A binder for this site on an alphaproteobacterial rhodanese faces a mixed chemical problem: aromatic side chains lie among acidic and basic ones, across several helices and loops. Covering the rings means displacing water near polar groups, which then need new partners.

Target sequence: MSQIIIKGIEELINEAKEISKIITFEDAKKNLNNEDFVYIDIRDYREIVREGKIPGAYSCPRGMLEFWIDPKSPYHKNIFNQNKTYIFYCASAWRSVLAVKTATEMGLKPVFHIEGGFNYWVKKGGKVEIVSNKKKV

Starting nanobody (VHH): QWQLVESGGGLVQAGGSLRLSCTASGFAFSIYSMGWYRQTAGNEREWVAFILSNGRPSYADSVKGRFTISRDNAKNTVYLQMNSLKPEDTAVYYCAAEGDFPDSTSWGQGTPVTVSS

Co-folded model of the target and the binder:
């Protein structure tokens, strides 16, 4: 017998879109050098090494997000406890729309995710920072 | 089991028009960003046009003003209207569904387009 899934990813994404705020590529690009904006890359680190990232983006794997946001968590990261605007992104905005829903419900604000994600960023000629996988040894 | 099936390719004289269609089956079309790519022999696939799940389009510089991408979520179909065709537009055209994970792009079989001078 296979698993019976009663709520699929299309429904989860559509529900998340009702809560999650979006920022366009143009506005995300415009604010790239703005100190009040924090760009959060929630892709797997292997995607970042292979493809690069938005310049200066902070790597936060999706699986750690809630634990890094909450100051009562032993894994809290100070980047999430600042008076700034948090811009989340993944490759095609599926993971990020779900992440922004969670962050919004946790009270992190203001939060947005990038329309079309990193793939659209690259197609539109957005600047890319190359990341080296030099942490071995 | 999901599929992308392109249609509408063929032979056309320079300055002519074609409309390509790509119908998706077996999955949640409405949440996908969709694209058209093209490939000539011995070259990598070249991006042509892209349409976000919300309907916002983008185009390669070589086709701006001549090609229009659109989607009909009720029919699970994406379209490429190609006007003012040039011989350099000759290629096999591929429909793509871009997922959010590594190696998650799904491709159609391709539809050949030939533009004669």
């Amino acid at each position: 017998m296979s698993q019976i899934i009663i709520k699929g990813i299309e429904e989860l994404i559509n529900e998340a879109k009702e809560i999650s705020k979006i920022i366009t590529f143009e506005d995300a690009k415009k604010n790239l050098n703005n100190e009040d904006f924090v760009y959060i890359d929630i892709r797997d680190y292997r995607e970042i090494v292979r493809e690069g990232k938005i310049p200066g983006a902070y790597s936060c794997p999706r699986g750690m997000l809630e634990f890094w946001i909450d100051p009562k968590s032993p894994y809290h990261k100070n980047i999430f406890n600042q008076n700034k605007t948090y811009i989340f992104y993944c490759a095609s905005a599926w993971r990020s729309v779900l992440a922004v829903k969670t962050a919004t419900e946790m009270g992190l604000k203001p939060v947005f995710h990038i329309e079309g994600g990193f793939n659209y960023w690259v197609k539109k000629g957005g600047k890319v920072e190359i990341v080296s996988n030099k942490k071995k040894v | 089991q999901w599929q992308l099936v392109e249609s509408g390719g063929g032979l056309v004289q320079a300055g002519g028009s074609l409309r390509l269609s790509c119908t998706a089956s077996g999955f949640a079309f409405s949440i996908y960003s969709m694209g058209w790519y093209r490939q000539t022999a011995g070259n990598e696939r070249e991006w042509v046009a892209f349409i976000l799940s919300n309907g916002r389009p983008s185009y390669a510089d070589s086709v701006k003003g001549r090609f229009t991408i659109s989607r009909d979520n009720a029919k699970n179909t994406v379209y490429l209207q190609m006007n003012s065709l040039k011989p350099e537009d000759t290629a096999v055209y591929y429909c793509a569904a871009e997922g959010d994970f590594p190696d998650s792009t799904s491709w159609g079989q391709g539809t050949p387009v030939t533009v004669s001078s």

All structures are computed, and each verdict on binding comes from a modelled interface, not a measurement. Numbering is sequential along each chain, not by an antibody scheme. Swaps are always in the binder and are made on the incumbent, the best design so far.

## Design 1

Problem: S53, in CDR2, only grazes target K17. What follows from S53D?

Solution: Predicted binding is improved, and this becomes the incumbent. D53 forms a salt bridge with target K17, the likely source of the gain.

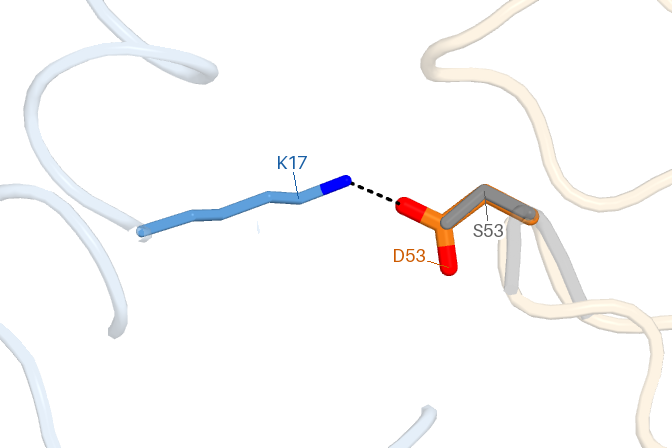
S53D beside target K17, with the old side chain gray, the new one orange and target residues blue. Each close-up shows one of several predicted models, with close polar atoms joined by dashes; some don't hold up in repeat predictions, and the text doesn't count them.

## Design 2

Problem: In CDR1, Y32 rests against target W94, while S33 has no steady partner. How does Y32F/S33D fare?

Solution: The pair is computed to be favorable and joins S53D in the incumbent. F32 keeps the contact with target W94, and D33 only brushes target S92. These contacts do not explain the gain, and neither swap can be credited alone.

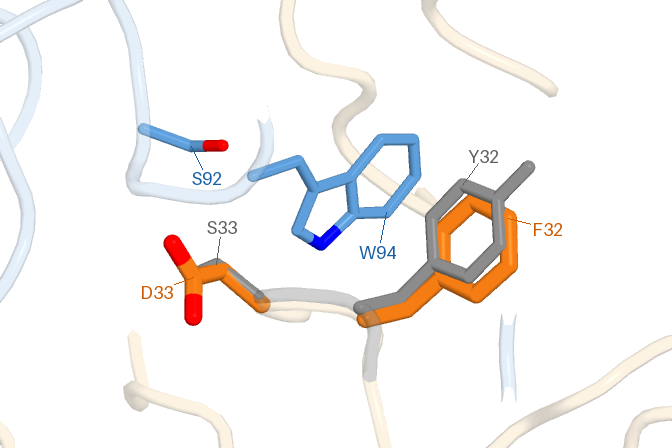
Y32F/S33D with target S92 and W94.

## Design 3

Problem: D100, in CDR3, nestles against target residues C90 to R95, hydrogen-bonding to the backbone and forming a salt bridge with R95. What does D100W do?

Solution: Predicted binding is greatly reduced, and the binder cannot be placed reliably. A bulky, neutral indole probably cannot replace a carboxylate that accepts backbone hydrogen bonds.

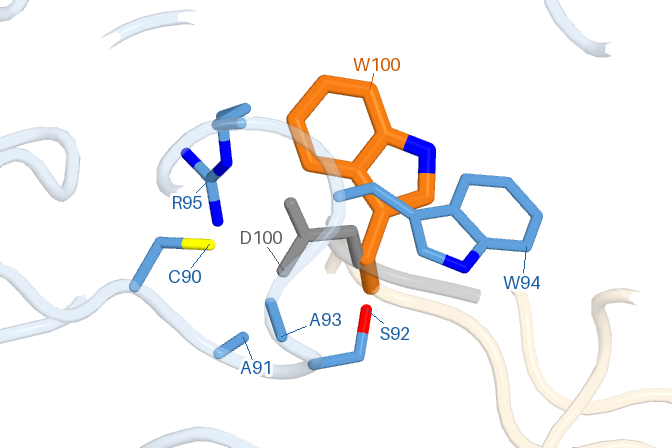
D100W with target C90 through R95.

## Design 4

Problem: L52, in CDR2, lies against target E115, G116 and Y120, and F101, in CDR3, against target W94 and R95. What about L52Q/F101V?

Solution: The pair is computed to be highly unfavorable. No dependable arrangement emerges; lost hydrophobic contact is a plausible cause at either position.

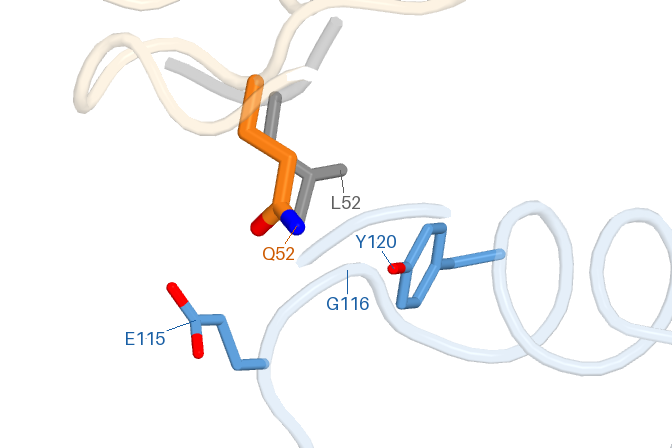
L52Q with target E115, G116 and Y120.

## Design 5

Problem: F101 touches target W94 and R95. How does F101W alone compare?

Solution: It sharply reduces predicted binding. W101 keeps target R95 but trades W94 for D44, and binder D103 gains a salt bridge with target R50. The larger ring seems to fit poorly beside the target's tryptophan.

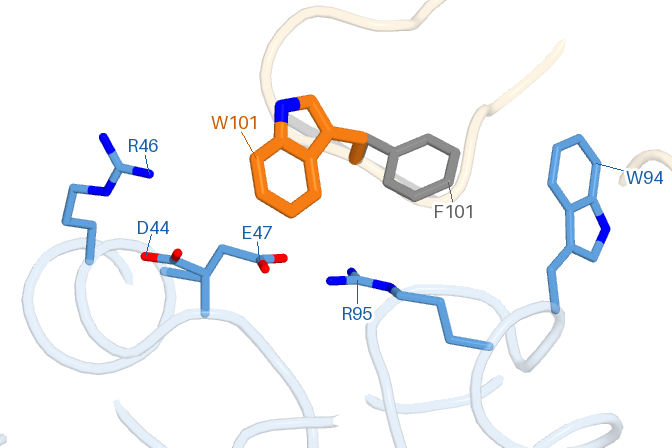
F101W with target D44, W94 and R95.

## Design 6

Problem: G99, in CDR3, skims target S92, W94 and N119. What is the effect of G99L?

Solution: Predicted binding is much reduced. L99 only grazes target N119, while binder D100 loses its hydrogen bond to target W94 and binder F101 loses contact with that residue. Glycine probably permits the loop shape that seats both.

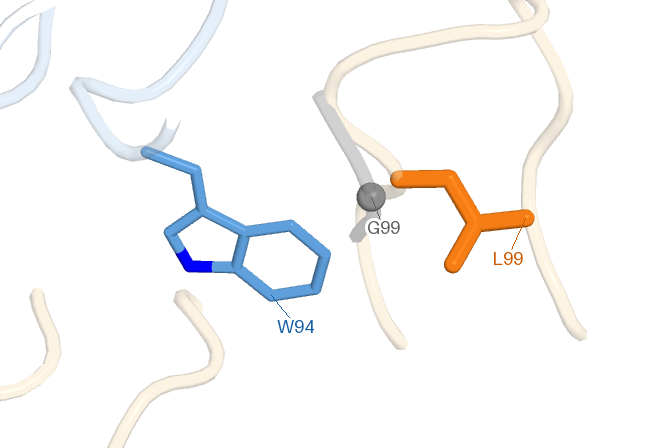
G99L with target W94.

## Design 7

Problem: P102, in CDR3, leans on target E47. What happens with P102A?

Solution: The swap is computed to be unfavorable. A102 hardly reaches target E47 and R50, and binder F101 parts from target W94. Proline's ring may both supply contact and brace the loop.

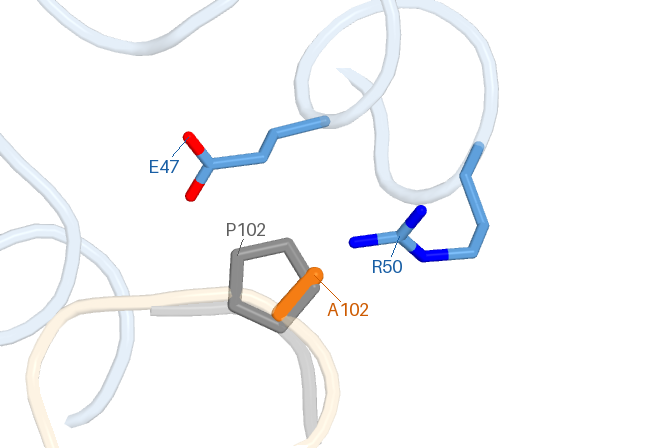
P102A with target E47 and R50.

## Design 8

Problem: R56, in CDR2, forms salt bridges with target E26 and E115, and F101 meets target W94 and R95. How does R56K/F101Y perform?

Solution: A large reduction in predicted binding follows. K56 pairs only with target E115, and Y101 shifts to target E47. Either lysine's narrower charged tip or the displaced ring could be responsible.

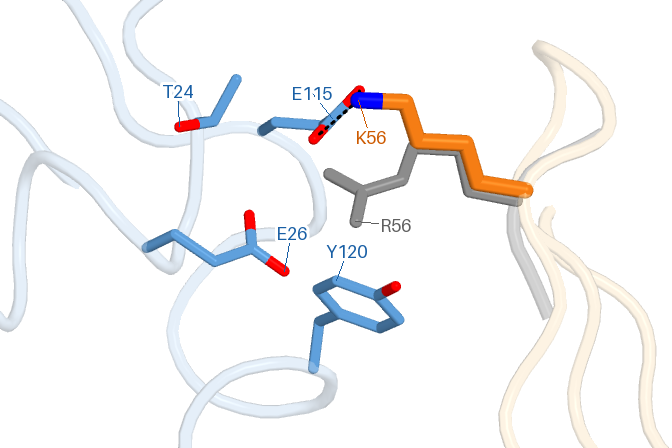
R56K with target E26 and E115.

## Design 9

Problem: S30, in CDR1, hydrogen-bonds to target E10, and P102 contacts target E47. What does S30H/P102N bring?

Solution: Predicted binding is reduced. H30 touches target E10 and hydrogen-bonds to target N14, but N102 makes only glancing contacts. Losing proline may be enough, as P102A suggests, although S30H could contribute.

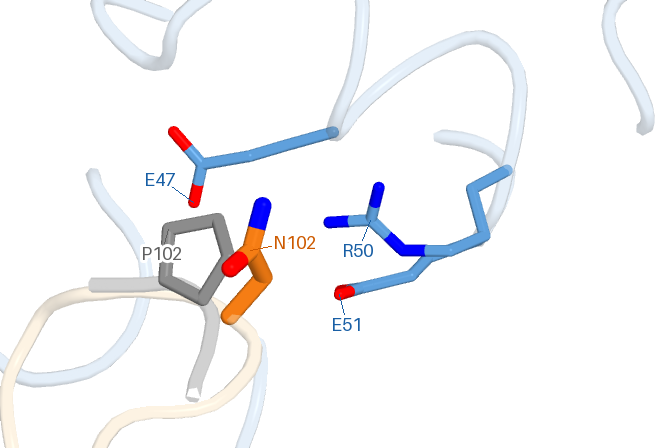
P102N with target E47, R50 and E51.

## Design 10

Problem: F50, in CDR2, sits against target Y120 and K123. What is expected of F50H?

Solution: Predicted binding is essentially unchanged, so the incumbent keeps F50. H50 retains both partners, and binder E98 regains a salt bridge with target K123 that was lost in Design 2. A more polar ring of similar size apparently serves here.

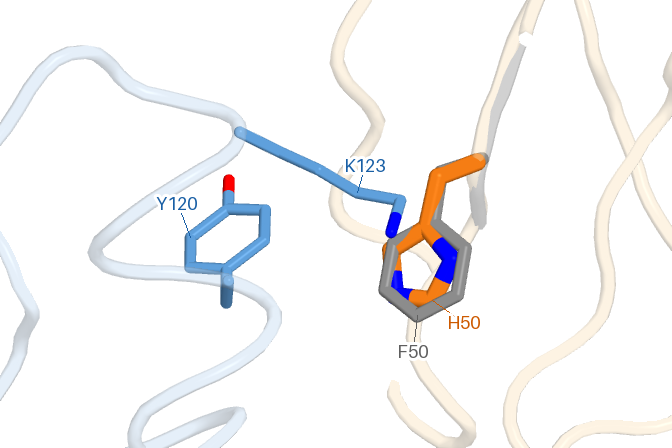
F50H with target Y120 and K123.

## Design 11

Problem: D100 engages the target's backbone at A91, S92, W94 and R95, along with the charge of R95. How does D100H fare?

Solution: It is computed to be strongly unfavorable. H100 still touches target S92 and W94, but the salt bridge and the cluster of bonds to the target's backbone are gone. Polarity alone seems insufficient in a pocket suited to a small anion.

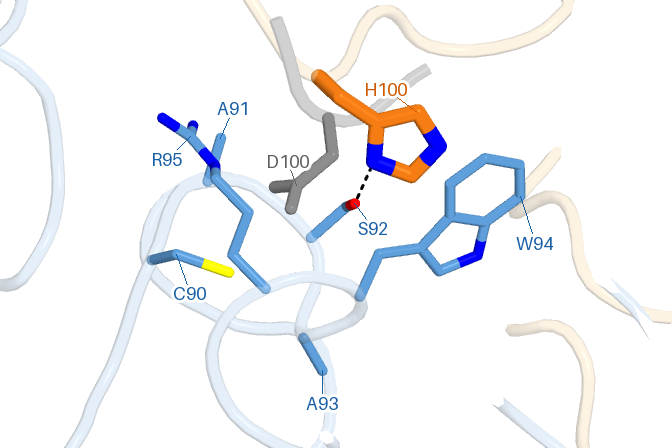
D100H with target C90 through R95.

## Design 12

Problem: I31, in CDR1, contacts target E10, I13 and W94, while R56 pairs with target E26 and E115. What comes of I31K/R56L?

Solution: Predicted binding is reduced by a wide margin. K31 gains a hydrogen bond to target N14 but leaves target I13, and L56 can form neither salt bridge. Both losses may matter.

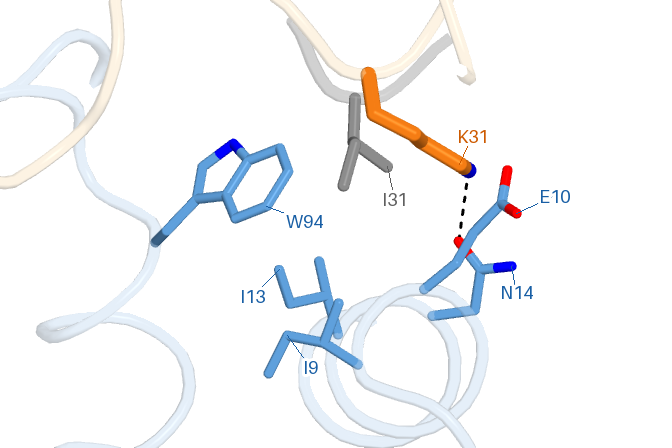
I31K with target E10, I13, N14 and W94.

## Design 13

Problem: A28, in CDR1, touches target E10, and P102 touches target E47. What does A28S/P102S do?

Solution: Together the swaps reduce predicted binding. S28 hydrogen-bonds to target E10 and S102 to target R50, yet binder F101 loses target W94. The new bonds probably cannot make up for a looser CDR3.

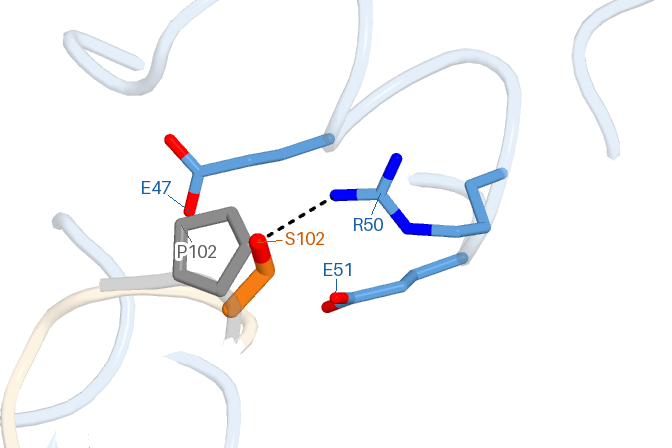
P102S with target E47, R50 and E51.

## Design 14

Problem: The ring of F50 adjoins target Y120 and K123. How does F50D compare?

Solution: The computed effect is unfavorable. D50 forms a salt bridge with target K123 but gives up target Y120, which also loses its hydrogen bond to the backbone of binder P57. Since histidine is tolerated, ring contact appears to be worth more here than charge pairing.

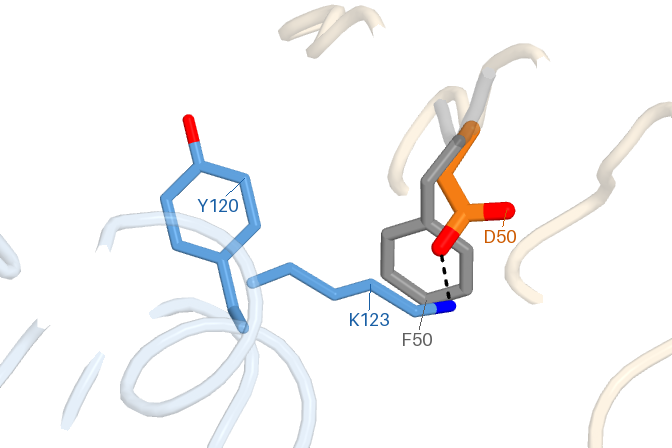
F50D with target Y120 and K123.

## Design 15

Problem: S30 hydrogen-bonds to target E10, and P102 rests on target E47. What follows from S30T/P102S?

Solution: Predicted binding is reduced. T30 preserves its hydrogen bond and S102 finds one with target E51, but target W94 loses its bond to binder D100 and its contact with binder F101. The missing proline is again the likelier cause.

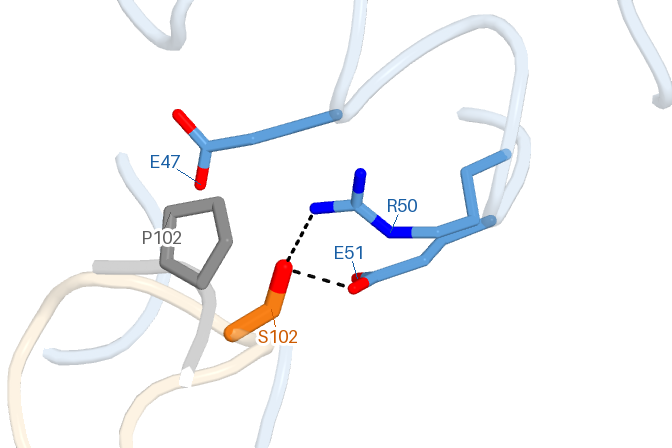
P102S near target E47, R50 and E51.

## Design 16

Problem: D100 occupies the target pocket from C90 to R95, with F101 alongside on target W94 and R95. What about D100F/F101Y?

Solution: This design is computed to be very unfavorable, and it yields no trustworthy complex. Removing the carboxylate could account for that, given the other D100 swaps; the share of F101Y is unknown.

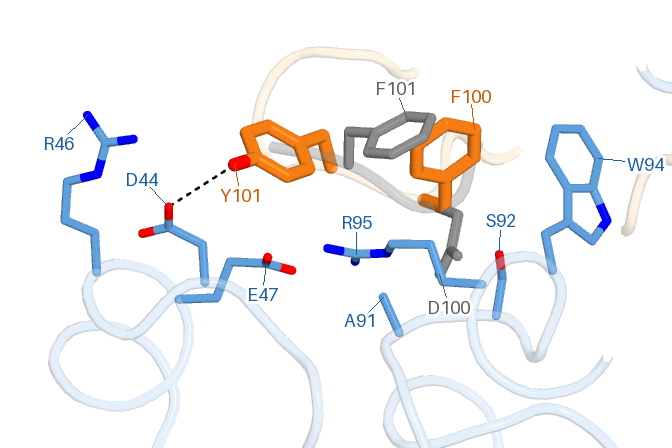
D100F/F101Y with target residues including E47, S92, W94 and R95.

## Design 17

Problem: F50 contacts target Y120 and K123, and S58, also in CDR2, touches target Y120. How does F50W/S58R perform?

Solution: Predicted binding is severely reduced, with no reliable placement of the binder. Two larger side chains may crowd the same target tyrosine, though either alone might be at fault.

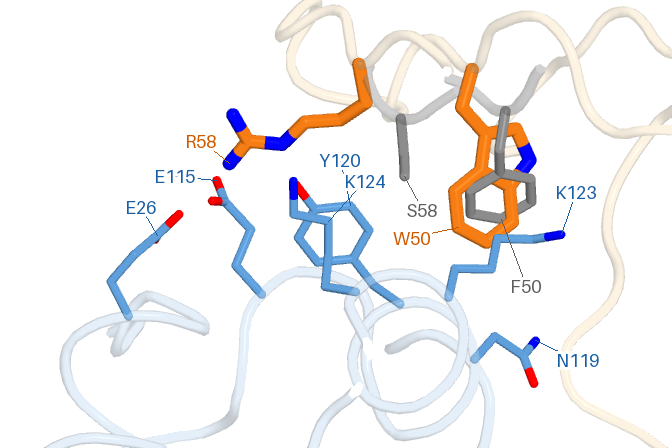
F50W/S58R with target residues including Y120, K123 and K124.

## Design 18

Problem: In CDR2, N54 hydrogen-bonds to target E115, and S58 lies against target Y120. What is the effect of N54R/S58A?

Solution: Predicted binding is improved, making this the new incumbent. R54 reaches target I22, although it sits near the like charge of target K17. A58 touches target Y120 and K124, and binder R56 is no longer close to that lysine's charge. Added nonpolar contact may explain the gain, but neither swap is tested alone.

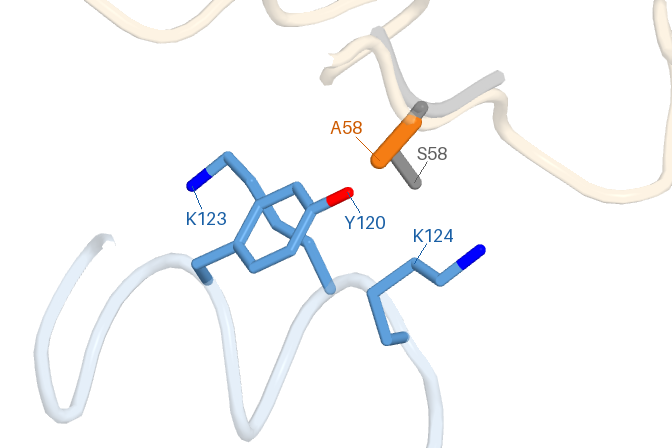
S58A with target Y120, K123 and K124.

## What the target wants

The best design overall is Design 18, carrying Y32F/S33D/S53D/N54R/S58A. Its interface is modelled with confidence, and its predicted binding is greatly improved over the start.

Final sequence: QWQLVESGGGLVQAGGSLRLSCTASGFAFSIFDMGWYRQTAGNEREWVAFILDRGRPAYADSVKGRFTISRDNAKNTVYLQMNSLKPEDTAVYYCAAEGDFPDSTSWGQGTPVTVSS

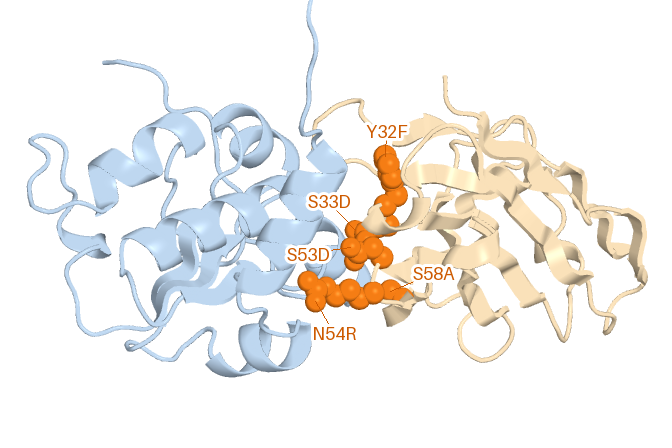
The final complex, with the target pale blue, the binder pale orange and side chains that differ from the start as orange spheres.

The predictions favor a CDR3 with glycine at 99, aspartate at 100 in the target's C90 to R95 pocket, phenylalanine at 101 against target W94 and R95, and proline at 102. In CDR2 they favor a modest ring at 50 beside target Y120 and an acid at 53 facing target K17.

Evidence from paired swaps is less direct. It supports hydrophobic binder residues at 31 and 52, arginine at 56 to span target E26 and E115, and the combinations F32 with D33 and R54 with A58.

The predictions argue against adding bulk at binder positions 99 to 101, enlarging 50 and 58 together, or giving up ring contact at 50 or 102 for a new salt bridge or hydrogen bond.